Student: The target is an mRNA interferase from a Gammaproteobacteria bacterium: MVENAISQQLDYGGIYLVRFDPAKGAEVGKQRPAIVLQSSSMLKAGVPTVLVCPLTSQMRPELEIIRVEIPSRDSLAQCSYAMVEHIRSISVRRITHRKLAQISQTEHSQLRDKVLIVMGFDV

The starting nanobody, numbered sequentially along its chain, is: QVKLEESGGGLVQAGGSLRLSCAASGSTFGINIMGWFRQAPGKEREFVADINIDDGKTYYADSVKGRFTIYRDNYKNTVYLQMNSLKPEDTAVYYCNAWDPETWALYWGQGTQVTVSS

The predicted pose of the binder on its target:
């Protein structure tokens, strides 16, 4: 399937431009970068949907405990913040551009910790 | 507010060459990345190449590395795709693309047909 071929070219922790529209209510919308958080083994096996964490360019100090800062690098031109509470599954067809950047190991560890917090696990 | 105008498509025999051009006009401030995607009939649009017009850094799809070269003309706000050693599988509509990393907006041209005959 075409979706499987798309998935197999994605990298875990890669940042890609994603179209989130249309959105309902307080869902994240617009076209924005997002971090692929689907395991490498699932990506290589081929999947039609992948988990992603969208980024925002707006710093919101009251949400800092559930944000991960992603400094600018490669094709990600400005400092961005991962919105862990907005992690969602998307069709791989929503990814229409090449890889922009990659999260670091430190950022991955921060994301894991924030995911545990927002999902109600003890940390 | 950004308009992209492609040119240079056409019919060419396998092994031949073409050069595509894409000129950007309108509100181009903040546009840092310009490049090309292509779509063959019945297939998904796929990335071909792009260039950061500020620092000249380029990216290529594996299927075109060594055969295609992307470069810029900063004077004219234009990017070019030199396509050498063309193969029938390169037949597609080629779309110019520009990206504004500040707004995260993508802009697309209308496309230009490239047909490579065997």
């Amino acid at each position: 399937m075409v979706e499987n071929a798309i998935s197999q070219q994605l990298d875990y922790g890669g940042i890609y431009l994603v179209r989130f529209d249309p959105a309902k209510g307080a869902e994240v919308g617009k076209q924005r970068p997002a971090i692929v958080l689907q395991s490498s083994s699932m990506l290589k096996a081929g999947v039609p949907t992948v988990l992603v964490c969208p980024l925002t360019s707006q710093m919101r100090p009251e949400l800092e405990i559930i944000r991960v800062e992603i400094p600018s690098r490669d094709s990600l031109a400005q400092c961005s913040y991962a919105m862990v509470e907005h992690i969602r599954s998307i069709s791989v067809r929503r990814i229409t551009h090449r890889k922009l950047a990659q999260i670091s190991q430190t950022e991955h560890s921060q994301l894991r910790d924030k995911v545990l917090i927002v999902m109600g696990f003890d940390v | 507010q950004v308009k992209l105008e492609e040119s240079g498509g056409g019919l060419v025999q396998a092994g031949g060459s073409l050069r595509l051009s894409c000129a950007a006009s309108g509100s181009t401030f903040g546009i840092n990345i310009m490049g090309w995607f292509r779509q063959a009939p019945g297939k998904e649009r796929e990335f071909v190449a792009d260039i950061n017009i500020d620092d000249g850094k380029t990216y290529y799809a594996d299927s075109v590395k060594g055969r295609f070269t992307i470069y810029r003309d900063n004077y004219k706000n234009t990017v070019y795709l030199q396509m050498n050693s063309l193969k029938p599988e390169d037949t597609a509509v080629y779309y110019c693309n520009a990206w504004d990393p500040e707004t995260w907006a993508l802009y697309w041209g209308q496309g230009t047909q490239v047909t490579v005959s065997s």

How does it sit on the target?

Tutor: The prediction finds no reliable placement for it. All structures and outcomes here are computed, so experiments might tell a different story.

Student: The first candidate changes the binder's CDR2 with D50->L and Y59->M. What happens?

Tutor: Computed binding goes down. An acid and an aromatic ring give way to aliphatic side chains, but neither version settles on the target, so contacts cannot explain the drop.

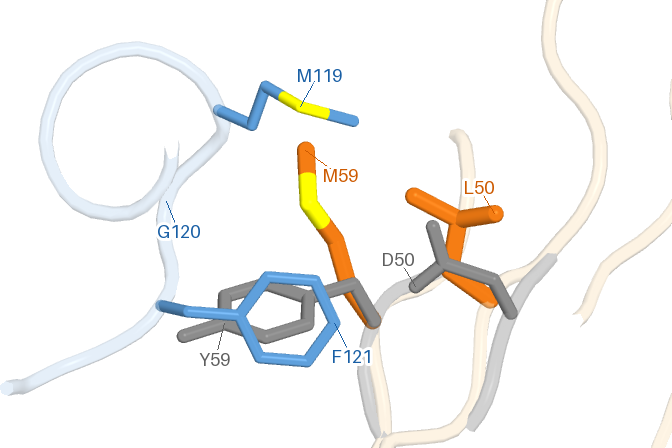
D50->L and Y59->M near target M119, G120 and F121, with the old binder overlaid on the new pose, old side chains gray, new ones orange and target residues blue. The close-ups each come from a single predicted structure, whose polar contacts are dashed; only those that persist from model to model count as bonds in the text.

Student: What about Y59->E with W99->H in CDR3?

Tutor: This is expected to be a weaker binder. Two large aromatics become smaller and more polar, and the placement remains uncertain. The starting design stays the parent sequence.

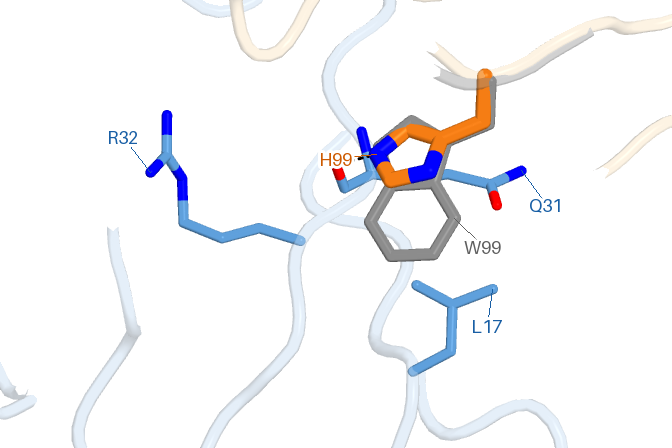
W99->H near target L17, Q31 and R32, with the old binder overlaid on the new pose.

Student: And N52->D with D54->G, both in CDR2?

Tutor: The pair is predicted to improve binding and becomes the parent sequence. A defined pose appears, although neither new residue steadily touches the target. Moving the charge and adding a flexible glycine may help the loop settle, but their effects cannot be separated.

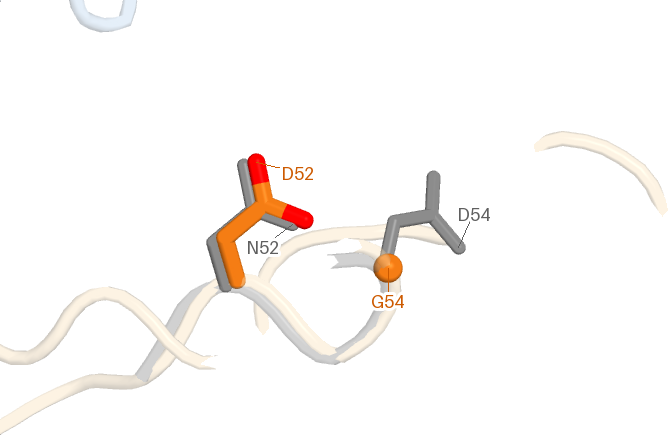
N52->D and D54->G, with no target residue close enough to draw.

Student: From that parent, what do D50->N and P101->S do?

Tutor: Computed binding goes down sharply. Binder D50 forms a salt bridge with target R98, and P101 in CDR3 rests against target A77. The candidate has no dependable pose, perhaps partly because asparagine keeps the acid's shape without its charge.

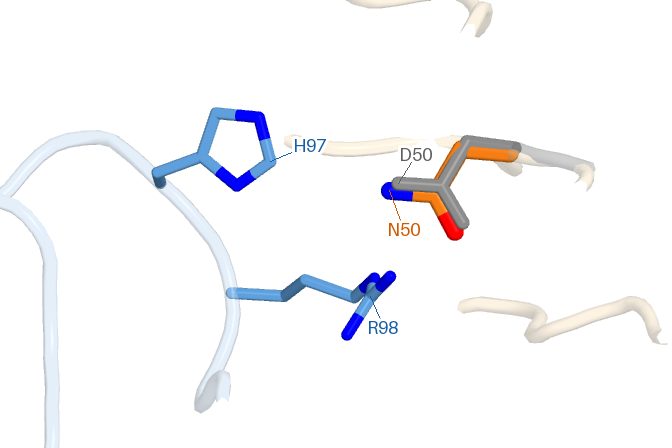
D50->N near target H97 and R98, with the variant overlaid on the earlier pose.

Student: How about D52->K and P101->F?

Tutor: They come out far behind in the prediction, with no settled placement. Binder D52 has no steady partner, while P101 touches target A77. Either the charge reversal or a bulky ring beside that target loop could be responsible.

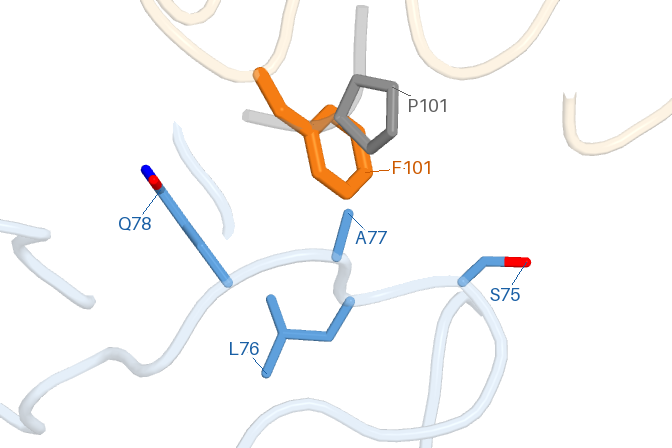
P101->F near target S75, L76, A77 and Q78.

Student: What follows from Y59->D with W99->F?

Tutor: The candidate is predicted to bind much more weakly, and its position becomes uncertain. In the parent, Y59 lies against target R98, and W99 against target L17 and L100. Both changes remove surface that may hold the binder in place.

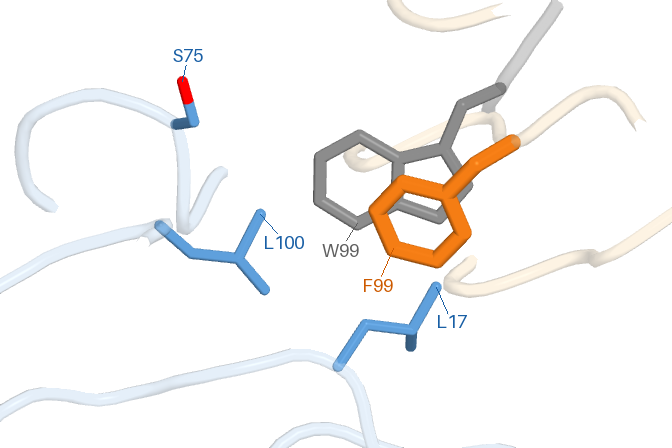
W99->F near target L17, S75 and L100.

Student: What does D55->N in CDR2 do alone?

Tutor: It is expected to make a stronger binder, and it joins the parent sequence. Neither residue touches the target steadily, so the effect of removing this charge is probably indirect. Elsewhere, binder W104 gains contact with target S80, while framework E44 loses contact with target V2.

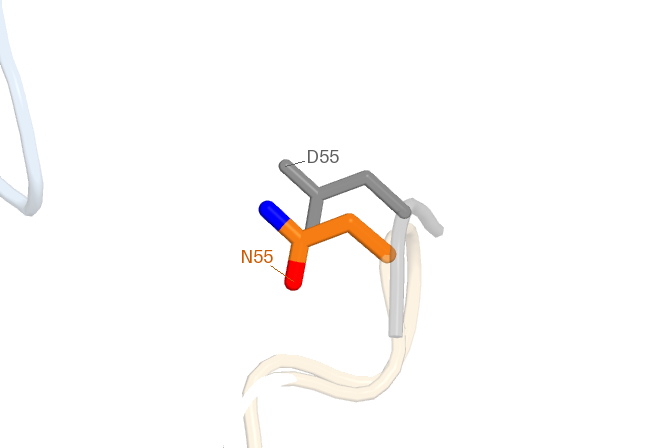
D55->N, with no target residue near enough to show.

Student: And D50->Y?

Tutor: That is predicted to impair binding severely. The aspartate both touches target R98 and pairs with its charge, whereas the tyrosine version finds no reliable pose. This lone change suggests that a small acid suits the spot much better than a large neutral ring.

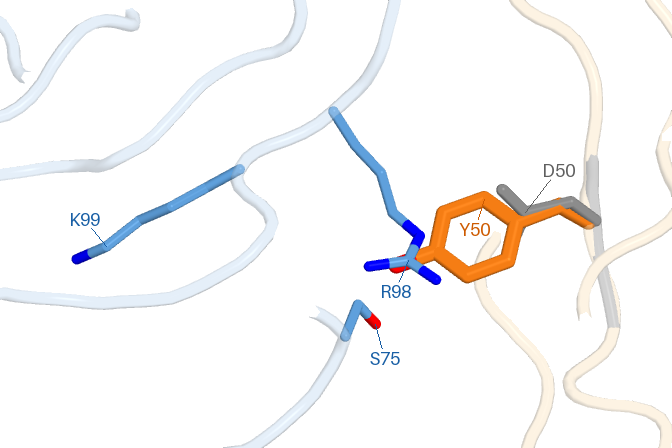
D50->Y near target S75, R98 and K99, with the variant overlaid on the earlier pose.

Student: How does L106->F in CDR3 fare?

Tutor: It comes out behind in the prediction. Phenylalanine touches the same target residues as leucine: L17, Q31 and H97. However, binder W104 loses target S80 and E44 regains target V2, so the larger ring may nudge the binder aside. Leucine stays.

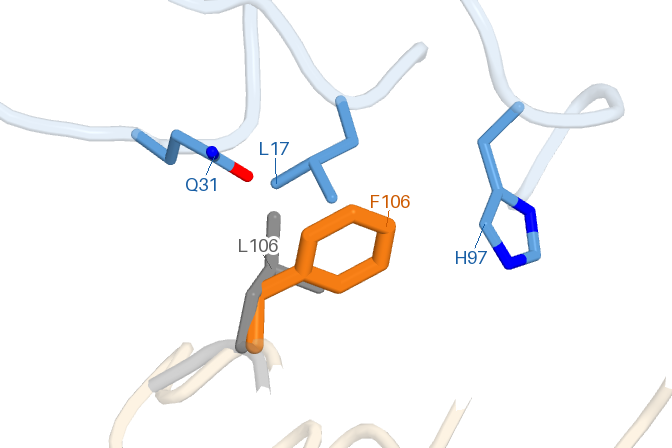
L106->F beside target L17, Q31 and H97.

Student: What about W99->N with W104->M, both in CDR3?

Tutor: Computed binding goes down a long way, and the pose dissolves. Besides W99's contacts with the target leucines, the parent has W104 spread across target R32, P33, L55, T56, S57 and S80. A small amide and a flexible methionine probably cannot replace those broad, flat rings.

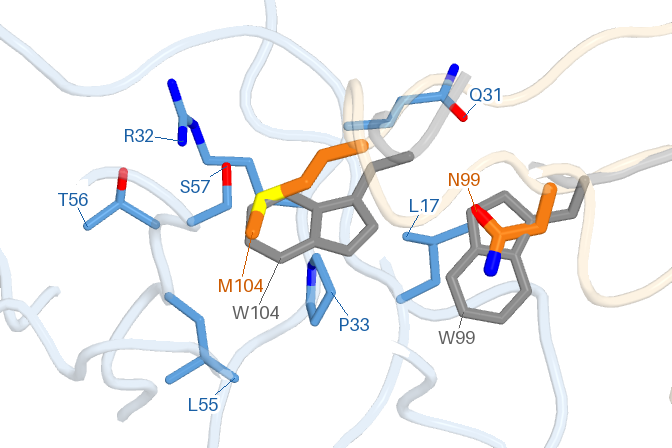
W99->N and W104->M near target L17, Q31, R32, P33, L55, T56 and S57.

Student: And W99->R with E102->D?

Tutor: This is expected to be a far weaker binder, with no clear placement. Arginine brings charge where tryptophan meets target L17 and L100, plausibly a poor match. Binder E102 hydrogen-bonds to target Q78 through its backbone, which aspartate could also offer, though its part remains unresolved.

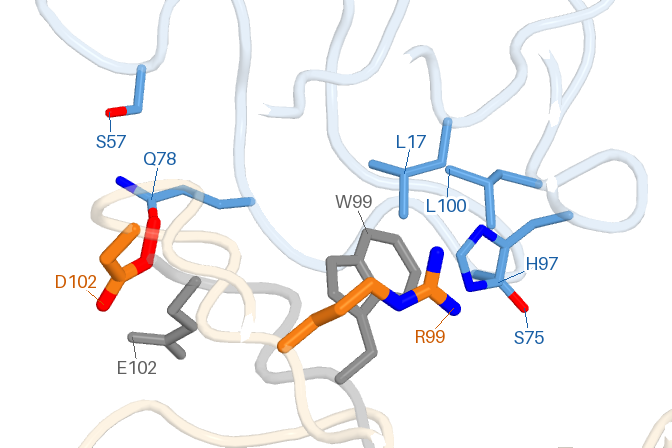
W99->R and E102->D near target L17, S57, S75, Q78, H97 and L100.

Student: What do Y59->R and W104->F give?

Tutor: A candidate predicted to bind far more weakly, again without a trustworthy pose. Replacing Y59 with arginine could repel target R98, and phenylalanine may cover too little of W104's patch around target P33.

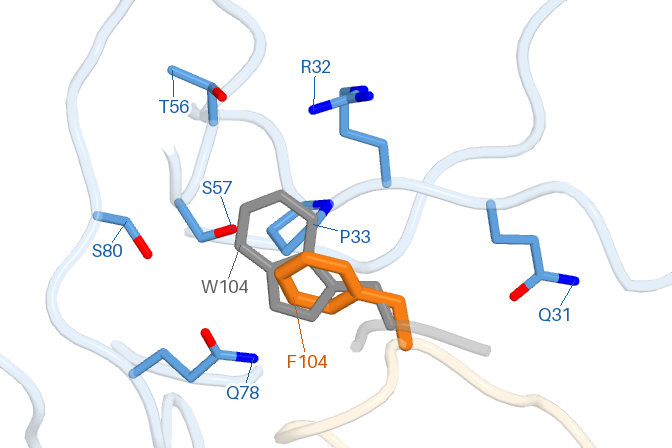
W104->F near target Q31, R32, P33, T56, S57, Q78 and S80.

Student: How about D50->R with Y59->D?

Tutor: Together they are predicted to impair binding greatly. Both parent residues contact target R98. Position 50 now carries the same charge as that partner, and an acid at 59 does not rescue the pose.

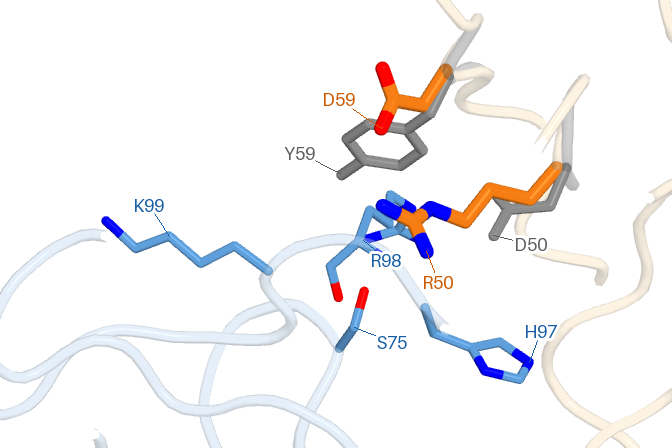
D50->R and Y59->D near target S75, H97, R98 and K99, with the variant overlaid on the earlier pose.

Student: What happens with P101->G and E102->K?

Tutor: Computed binding goes up sharply, making this the parent sequence. Both positions keep their backbone hydrogen bonds to target Q78. Position 101 no longer touches target A77, but binder N32 in CDR1 now does, and it also hydrogen-bonds to the backbone of target S75. Binder D52 bonds to S75 too, while W99 loses target L100 and L106 loses target L17. Glycine may let the loops reseat, but the charge reversal could matter as well.

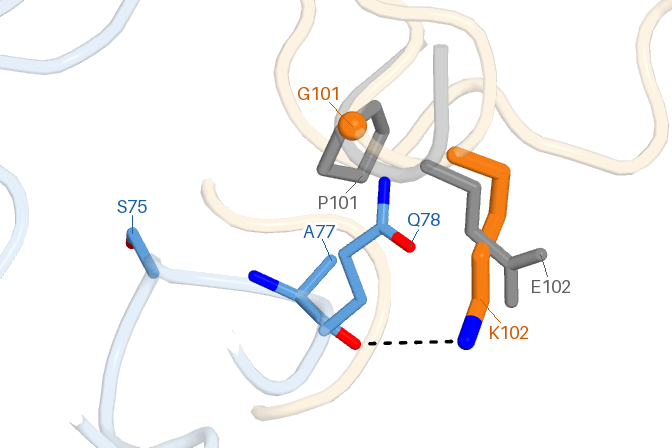
P101->G and E102->K near target S75, A77 and Q78.

Student: And Y59->F with K102->R?

Tutor: Computed binding is about the same, so the parent sequence stays. Phenylalanine still lies against target R98, suggesting that tyrosine's hydroxyl is dispensable. Arginine keeps the backbone bond and also leans on target Q78, without a net gain.

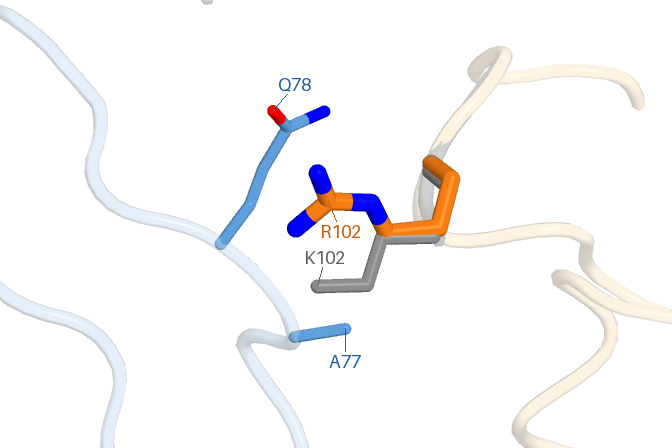
K102->R beside target A77 and Q78.

Student: What about D50->Q with W104->H?

Tutor: They come out far behind in the prediction. Glutamine touches target H97 and R98 and bonds to R98's backbone, but the salt bridge is gone. Histidine keeps target R32 and P33 and adds K30, yet loses L55, T56, S57 and S80. New contacts from binder I33, D52 and N55 to target L100, S75 and D74, respectively, apparently cannot compensate.

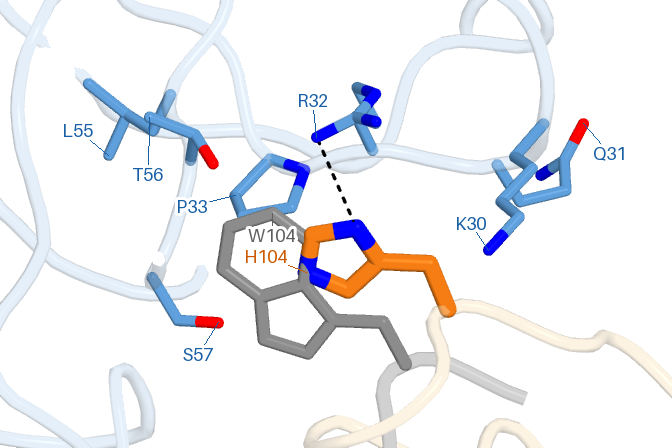
W104->H near target K30, Q31, R32, P33, L55, T56 and S57.

Student: Which design is best overall?

Tutor: The one carrying N52->D, D54->G, D55->N, P101->G and E102->K: QVKLEESGGGLVQAGGSLRLSCAASGSTFGINIMGWFRQAPGKEREFVADIDIGNGKTYYADSVKGRFTIYRDNYKNTVYLQMNSLKPEDTAVYYCNAWDGKTWALYWGQGTQVTVSS

It is predicted to bind far more tightly than the start, with a confidently modelled interface.

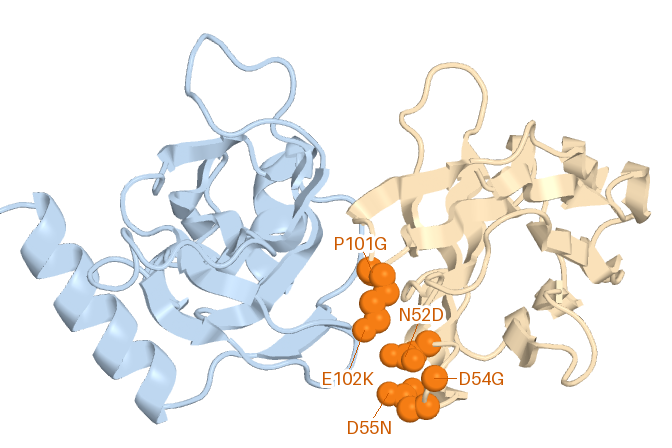
The final complex, with the target pale blue, the binder pale orange and side chains that differ from the start as orange spheres.

Student: So what does this target want from a binder?

Tutor: The predictions favor an acid at binder position 50 and an aromatic ring at 59, both facing target R98. They favor tryptophan at 104 for the patch around target P33 and L55, tryptophan at 99 against target L17, Q31 and P33, and leucine at 106. Evidence for the tryptophans and position 59 comes only from paired changes.

Target residues S75 to Q78 are met by binder N32, D52 and the backbone of G101 and K102, with arginine apparently tolerated at 102. Away from the interface, the favored design has G54 and a neutral N55. Binder F37 against target T96 and H97, N97 bonding to target H97, and E44 pairing with target R93 complete the interface, though none is varied here.

The predictions argue against losing the charge at 50, placing positive side chains beside target R98, shrinking either tryptophan, or putting a phenylalanine at 106.